# Mutations in a nanobody designed against a lipocalin-like domain-containing protein

Target, a lipocalin-like domain-containing protein: MILGLIATGCKDKVKPVSERIAKAWTAESVKHGATVVYTRGGSGNIEAAYSGFRLTLTNSNGTKTATLVDVDGKTFTGNWDLEGDTKLVLSNLTPPPTGSGGKIEFTISGLEDAKVVLTRITASPKTGGTINEYTLTNP

Starting nanobody, numbered sequentially along the chain: QLQLVESGGGLVQAGGSLRLSCTASGSFDVMGWFRQGPGKEREFVASIRTSGGYIYYVDSVKGRFTISRDNAKNTLYLQMNSLKSEDTAVYYCAATEDYEKGQLDHWGKGTRVTVSS

A model of the two together, with the target as the first chain:
Amino acid sequence: MILGLIATGCKDKVKPVSERIAKAWTAESVKHGATVVYTRGGSGNIEAAYSGFRLTLTNSNGTKTATLVDVDGKTFTGNWDLEGDTKLVLSNLTPPPTGSGGKIEFTISGLEDAKVVLTRITASPKTGGTINEYTLTNP
Amino acid sequence: QLQLVESGGGLVQAGGSLRLSCTASGSFDVMGWFRQGPGKEREFVASIRTSGGYIYYVDSVKGRFTISRDNAKNTLYLQMNSLKSEDTAVYYCAATEDYEKGQLDHWGKGTRVTVSS
Repeated sequence: MILGLIATGCKDKVKPVSERIAKAWTAESVKHGATVVYTRGGSGNIEAAYSGFRLTLTNSNGTKTATLVDVDGKTFTGNWDLEGDTKLVLSNLTPPPTGSGGKIEFTISGLEDAKVVLTRITASPKTGGTINEYTLTNP
Repeated sequence: QLQLVESGGGLVQAGGSLRLSCTASGSFDVMGWFRQGPGKEREFVASIRTSGGYIYYVDSVKGRFTISRDNAKNTLYLQMNSLKSEDTAVYYCAATEDYEKGQLDHWGKGTRVTVSS
């Protein structure tokens, strides 16, 4: 088989999720359960501290590191990985977020070059036990 | 109806301190401080939620500002230390009785803080 003849094909249409998600993410909007508590640019957000939310996912030579700055401004560092390209798992978070054992899991939806929707799989004790949905952008 | 009255603003030199007060006419679940500097949009400063006791700050004021409340007086405080010229703004108290609205729907008229260098 002469593989050189198929080298004219474009392979960059199908980048792995692990490359596309490895960015610095900030909050466009956040839901606690059914309640929209934050929208970027909103003047009266009930959870206005989400203006400082940041999830930074890096992949440097196969080392997958995560830094999370949560709604309370606390910073957690650890690792990330994917399960089946539909779950994002943060692990070995230090200091461990309350009630987490150092682990936070999300389902991934709506992944685009500059946008992702992450929905917590477990309730968040920090927000009163809600299932949180984060609509995030890069920049 | 929830009524919010701010006080304690004034002129202060950089490095100085001020304490802002916000007296509420009734009960609230979430209360916070916002500020609007010259030529800027209104920005979040700090908030406190009665249920759960959660306190949040914007990064630029952490370690310098402290939010607190006195339930007996229905009064929210913002202790501002190590003031900088960037803290110059009109400071607004905001609150809601209903967290599920997702919005702070009661606002005071504001109190001016001017930090001179």

All structures and effects on binding described here are computed predictions, presumably reasonable but not measured.

## CDR3, CDR2 and the target loop around I46 and E47

Round 1 introduces G102Y, which is predicted to reduce binding sharply in this binder. G102 lies in CDR3 and forms a backbone-to-backbone hydrogen bond with I46 in a target loop. With tyrosine there, the nanobody cannot be placed reliably on the target, perhaps because the ring does not fit this arrangement of CDR3. The starting design remains the template, the best design so far and the basis for the next mutation.

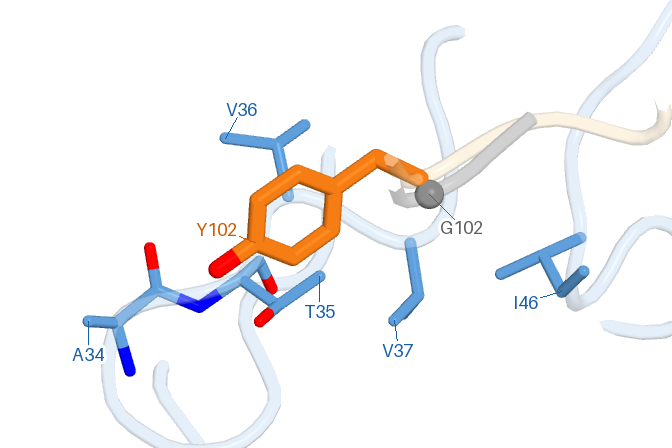
G102Y overlaid on the template's pose, with the old side chain in gray, the new one in orange and target T35, V36, V37 and I46 in blue. Each close-up shows one of several predicted models, with close polar atoms joined by dashes; the description keeps to bonds found in a majority of the models.

In round 2, Y54R is predicted to make the nanobody bind the target better. The CDR2 tyrosine only grazes target P125 to G128, whereas arginine forms a salt bridge with target E47. Binder E100 also gains a hydrogen bond to target T35. The likely benefit is that a long, positively charged side chain reaches an acidic partner. Y54R enters the template.

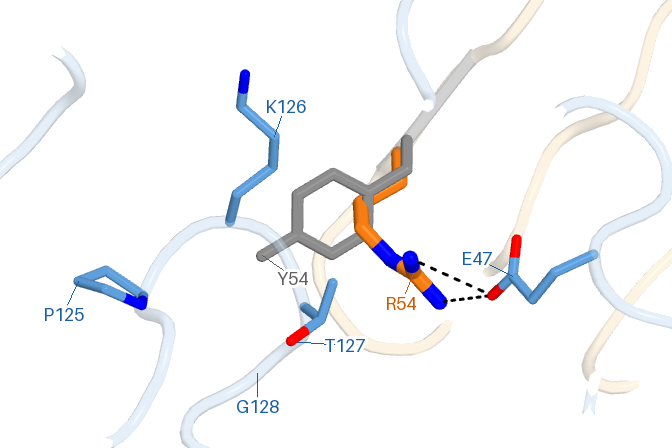
Y54R with target E47, P125, K126, T127 and G128.

Against the target, the G102L form of round 3 is expected to perform far worse than the template. Where glycine supports the backbone hydrogen bond to target I46, leucine yields no dependable complex. In this sequence background, the position may need glycine's small size or flexibility.

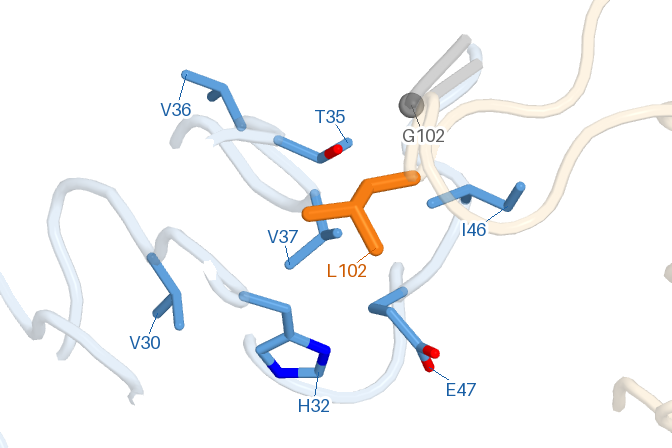
G102L overlaid on the template's pose, near target H32, T35, V37, I46 and E47.

## CDR1 and CDR3 beside target T35 and I46

In round 4, V30Y+Y99I+E100H greatly reduces predicted binding. In the template, binder V30 of CDR1 rests against target I46, and binder E100 hydrogen-bonds to target T35. Binder Y99 hydrogen-bonds to target H32 and E47 while contacting V37, I46 and E47. The variant has no well-defined bound position. Isoleucine cannot replace the hydrogen bonding of a tyrosine hydroxyl, but any of the three mutations could be responsible, and none is kept.

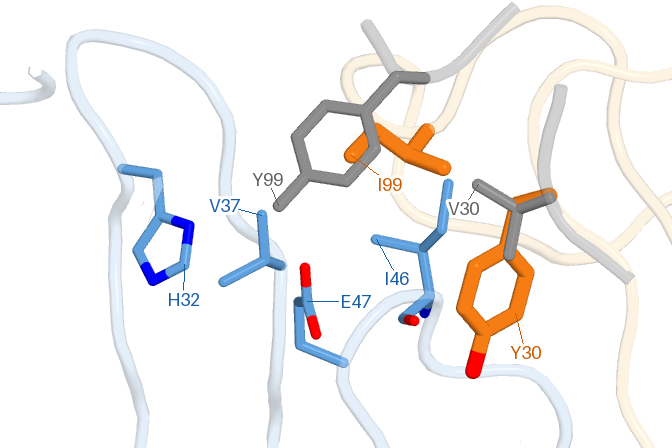
Y99I and V30Y overlaid on the template's pose, with target H32, V37, I46 and E47.

The prediction for round 5 is that E100Q makes the nanobody bind about as well as before. Glutamine preserves the hydrogen bond from this CDR3 position to target T35, suggesting that the contact does not require a negative charge. The template retains E100.

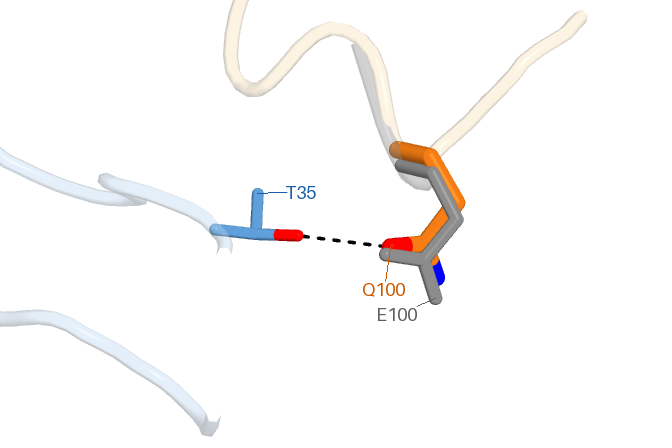
E100Q with target T35.

The T96L form of round 6 is predicted to perform far worse than the template. Threonine, near the start of CDR3, sits against target I46, but the leucine variant cannot be positioned with confidence. Although leucine is generally a good hydrophobic partner for isoleucine, it may be too large for this space. T96 stays.

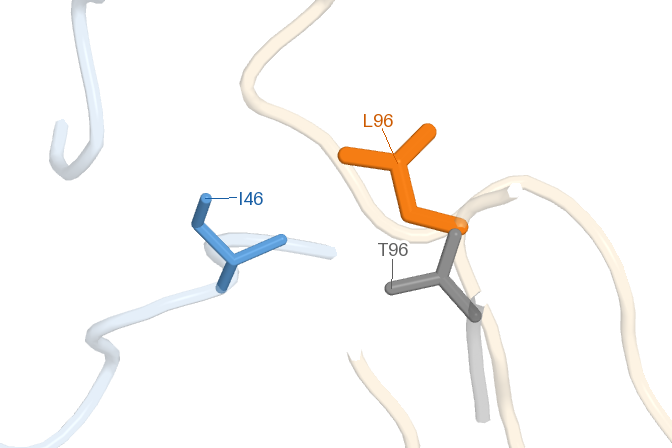
T96L with target I46.

In round 7, V30L strongly reduces modelled binding and is discarded. Valine packs against target I46, whereas the longer leucine hardly reaches it. The salt bridge from binder R54 to target E47 and the hydrogen bond from binder E100 to target T35 also disappear. A small change of shape in CDR1 thus appears to disturb how the other loops sit.

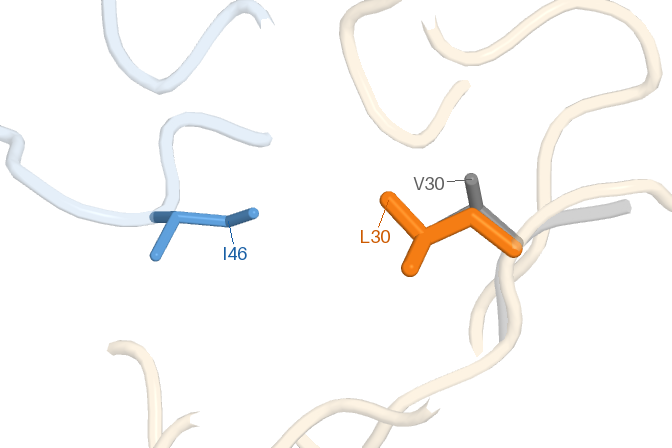
V30L beside target I46, with the template overlaid on the variant's pose.

For round 8, D98Y+G102E+Q103N is predicted to make the nanobody bind far worse. In the template, binder D98 only brushes target I46, Q103 lightly touches target G44 to I46, and G102 makes its backbone hydrogen bond. No reliable complex emerges for the variant, and it is dropped. The earlier results at position 102 make G102E a plausible cause, though its effect is not isolated.

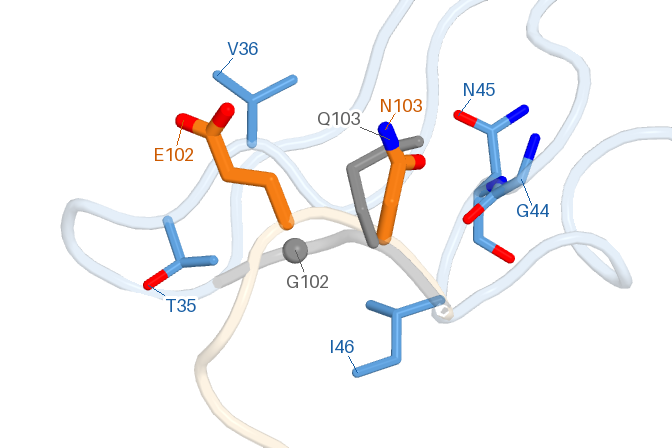
G102E and Q103N overlaid on the template's pose, with target T35, V36, G44, N45 and I46.

## CDR3 and the contacts at target V69 to G73

Against the target, the F28I+Y56N+G102L form of round 9 is expected to perform better than the template. Binder L102 keeps the backbone hydrogen bond to target I46 and adds side-chain packing against T35 and I46. At the edge of CDR2, N56 contacts target A49, V71 and D72, as tyrosine does. Position 28 in CDR1 has no persistent target contact with either side chain.

Elsewhere, binder Y57 gains backbone-to-backbone hydrogen bonds with target D72 and G73, and binder D59 settles against target V69. Binder R42 loses its hydrogen bond to the target S43 backbone, T96 its packing against target I46, and Y99 its hydrogen bond to target H32.

Because G102L alone is strongly disfavored in round 3, its acceptance here depends on one or both accompanying mutations. One possibility is that the smaller N56 lets the neighboring backbone approach the target, reseating the nanobody so that leucine fits. All three mutations join Y54R in the template.

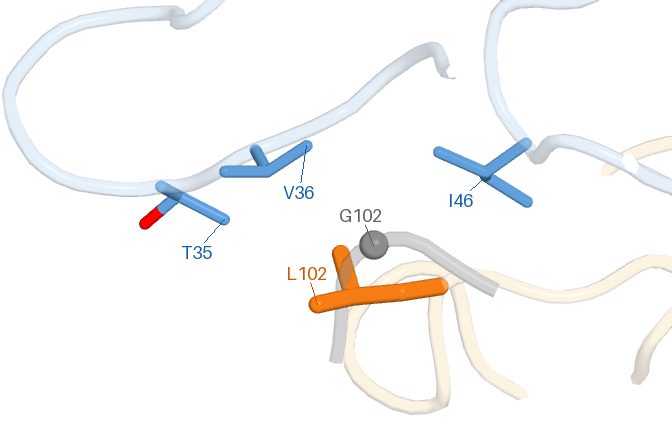
G102L with target T35, V36 and I46.

In round 10, R54N+E97I+L102G sharply reduces predicted binding. Binder N54 lacks the salt bridge to target E47 and only skims target K126. Binder G102 keeps the backbone hydrogen bond but gives up leucine's packing, and position 97 has no steady contact before or after. Binder Y57 loses its bonds to target D72 and G73, and N56 no longer rests on D72. Contacts return between binder T96 and target I46, and between binder Y99 and target H32 and V37, but apparently do not compensate. The lost salt bridge probably contributes, given round 2, and the template is unchanged.

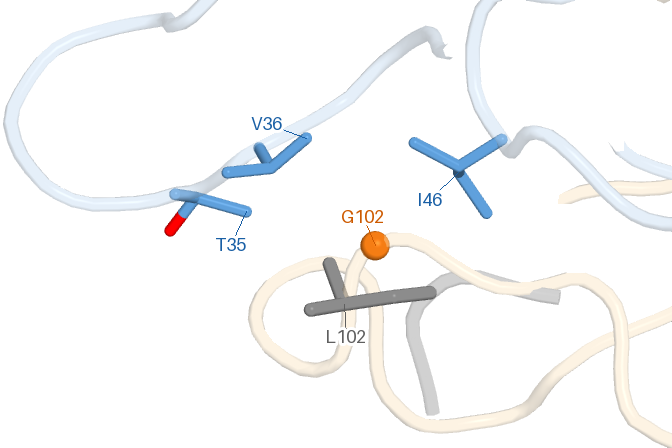
L102G with target T35, V36 and I46.

## CDR3 along target G44 to I46

According to the prediction for round 11, R54H+L102I+Q103Y makes the nanobody bind far worse. The replaced residues supply the salt bridge to target E47, packing against target T35 and I46, and packing against target G44, respectively. The variant finds no convincing pose and is set aside. A mostly neutral histidine is a poor substitute for arginine's charge, but the shape changes in CDR3 could matter as much.

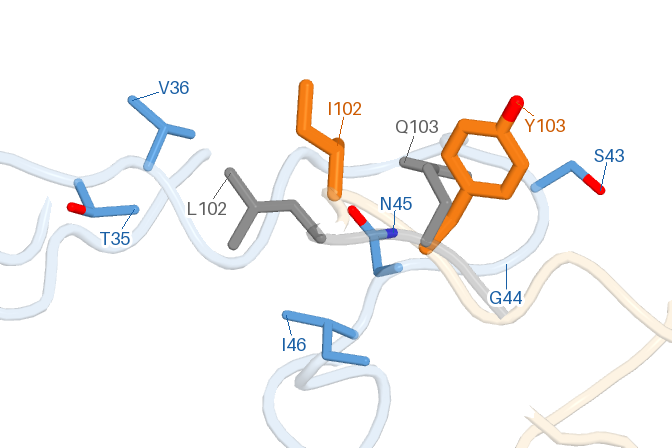
L102I and Q103Y overlaid on the template's pose, with target T35, V36 and S43 to I46.

The T96V+D98S+L104F form of round 12 is computed to perform far worse than the template and is not retained. In the template, binder T96 only grazes target I46 and D98 has no stable contact, while L104 lies against target G44 and shares a backbone hydrogen bond with it. Crowding by phenylalanine is a reasonable guess, but the variant's placement is too uncertain to show a cause.

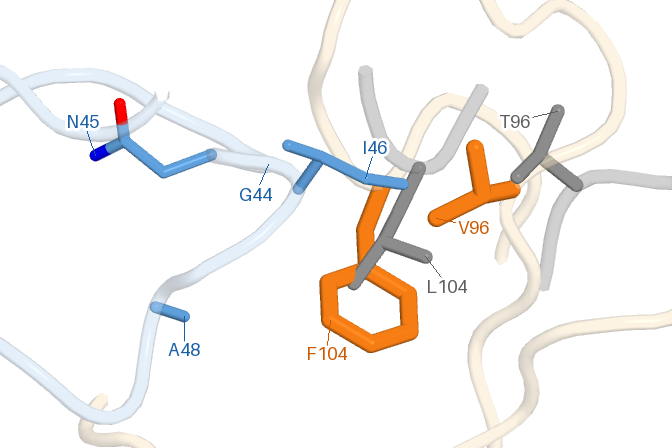
L104F and T96V overlaid on the template's pose, with target G44, N45, I46 and A48.

In round 13, Q103L greatly reduces expected binding. Glutamine rests against target G44, whereas leucine makes only marginal contact with target I46. The nanobody shifts, breaking the backbone hydrogen bonds from binder L102 to target I46 and from binder Y57 to target G73. Q103, which is kept, may help align CDR3 with the target loop.

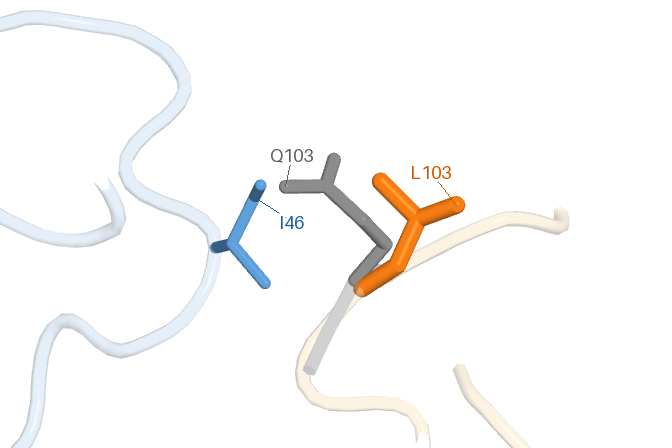
Q103L beside target I46, with the template overlaid on the variant's pose.

In round 14, L102H is predicted to make the nanobody bind the target worse. Histidine still contacts target T35 but loses both the packing and the backbone hydrogen bond with I46. Binder Y57 loses its bonds to target D72 and G73, and binder D59 leaves target V69. In exchange, binder K62 and Q103 hydrogen-bond to the backbones of target G73 and G44, respectively, and binder L104 meets target I46. The polar ring seems less suited to I46 than leucine, which stays in the template.

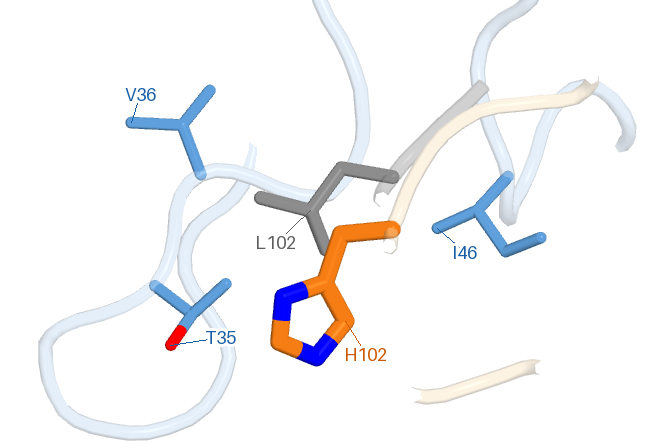
L102H with target T35, V36 and I46.

Against the target, the L104I form of round 15 is expected to perform far worse than the template. Leucine provides packing and a backbone hydrogen bond at target G44, while its isomer gives no trustworthy complex. Isoleucine branches closer to the main chain, which may hinder that backbone pairing. L104 is retained.

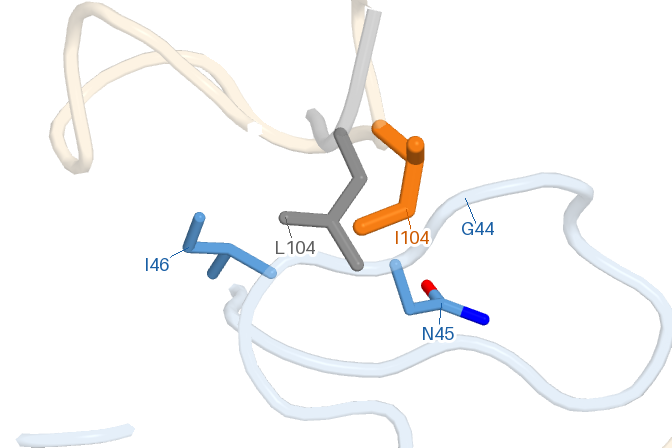
L104I overlaid on the template's pose, with target G44, N45 and I46.

## CDR2 at the margin of the interface

In round 16, T50I boosts predicted binding and is carried forward. Neither threonine nor isoleucine at this CDR2 position makes lasting contact with the target, so the contacts do not explain the gain.

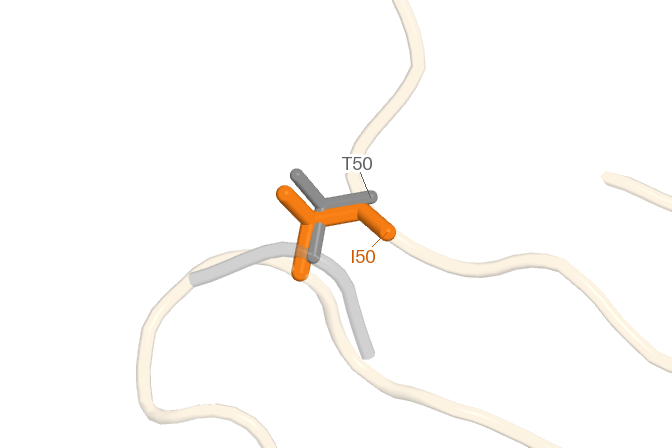
T50I, with no target residue near enough to be drawn.

## The interface as a whole

The best design overall carries F28I+T50I+Y54R+Y56N+G102L. Its interface is modelled with confidence, and it is predicted to bind far better than the starting nanobody.

Final sequence: QLQLVESGGGLVQAGGSLRLSCTASGSIDVMGWFRQGPGKEREFVASIRISGGRINYVDSVKGRFTISRDNAKNTLYLQMNSLKSEDTAVYYCAATEDYEKLQLDHWGKGTRVTVSS

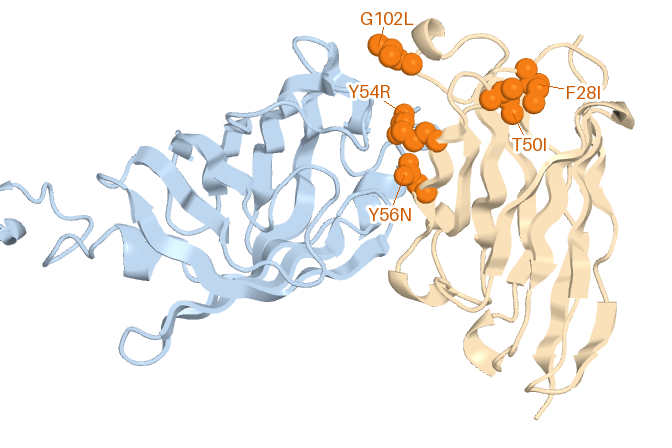
The final complex, with the target in pale blue, the binder in pale orange and side chains that differ from the start as orange spheres.

The predictions favor a binder that surrounds target I46 with nonpolar surfaces and pairs its backbone with the same loop. Binder V30, Y99, L102 and L104 provide the packing, L102 and L104 form backbone hydrogen bonds with target I46 and G44, and Q103 rests against G44. Target E47 is best served by arginine at binder position 54, alongside a hydrogen bond from Y99. The aromatic framework residues F34 and F44 cover the target helix at A48 and A49.

A second patch lies around target D72. There, binder N56 provides packing, Y57 pairs its backbone with target D72 and G73, and K62 lies against target G73 and K74. The acidic binder D59 contacts target V69 and G73 and forms a salt bridge with the target's own R54.

The predictions disfavor leucine at binder positions 30, 96 and 103, isoleucine at 104, and tyrosine or histidine at 102, each in the background tried. Position 100 accepts either glutamate or glutamine. Leucine at 102 is favored only in the company of F28I+Y56N, so these mutations are best kept together.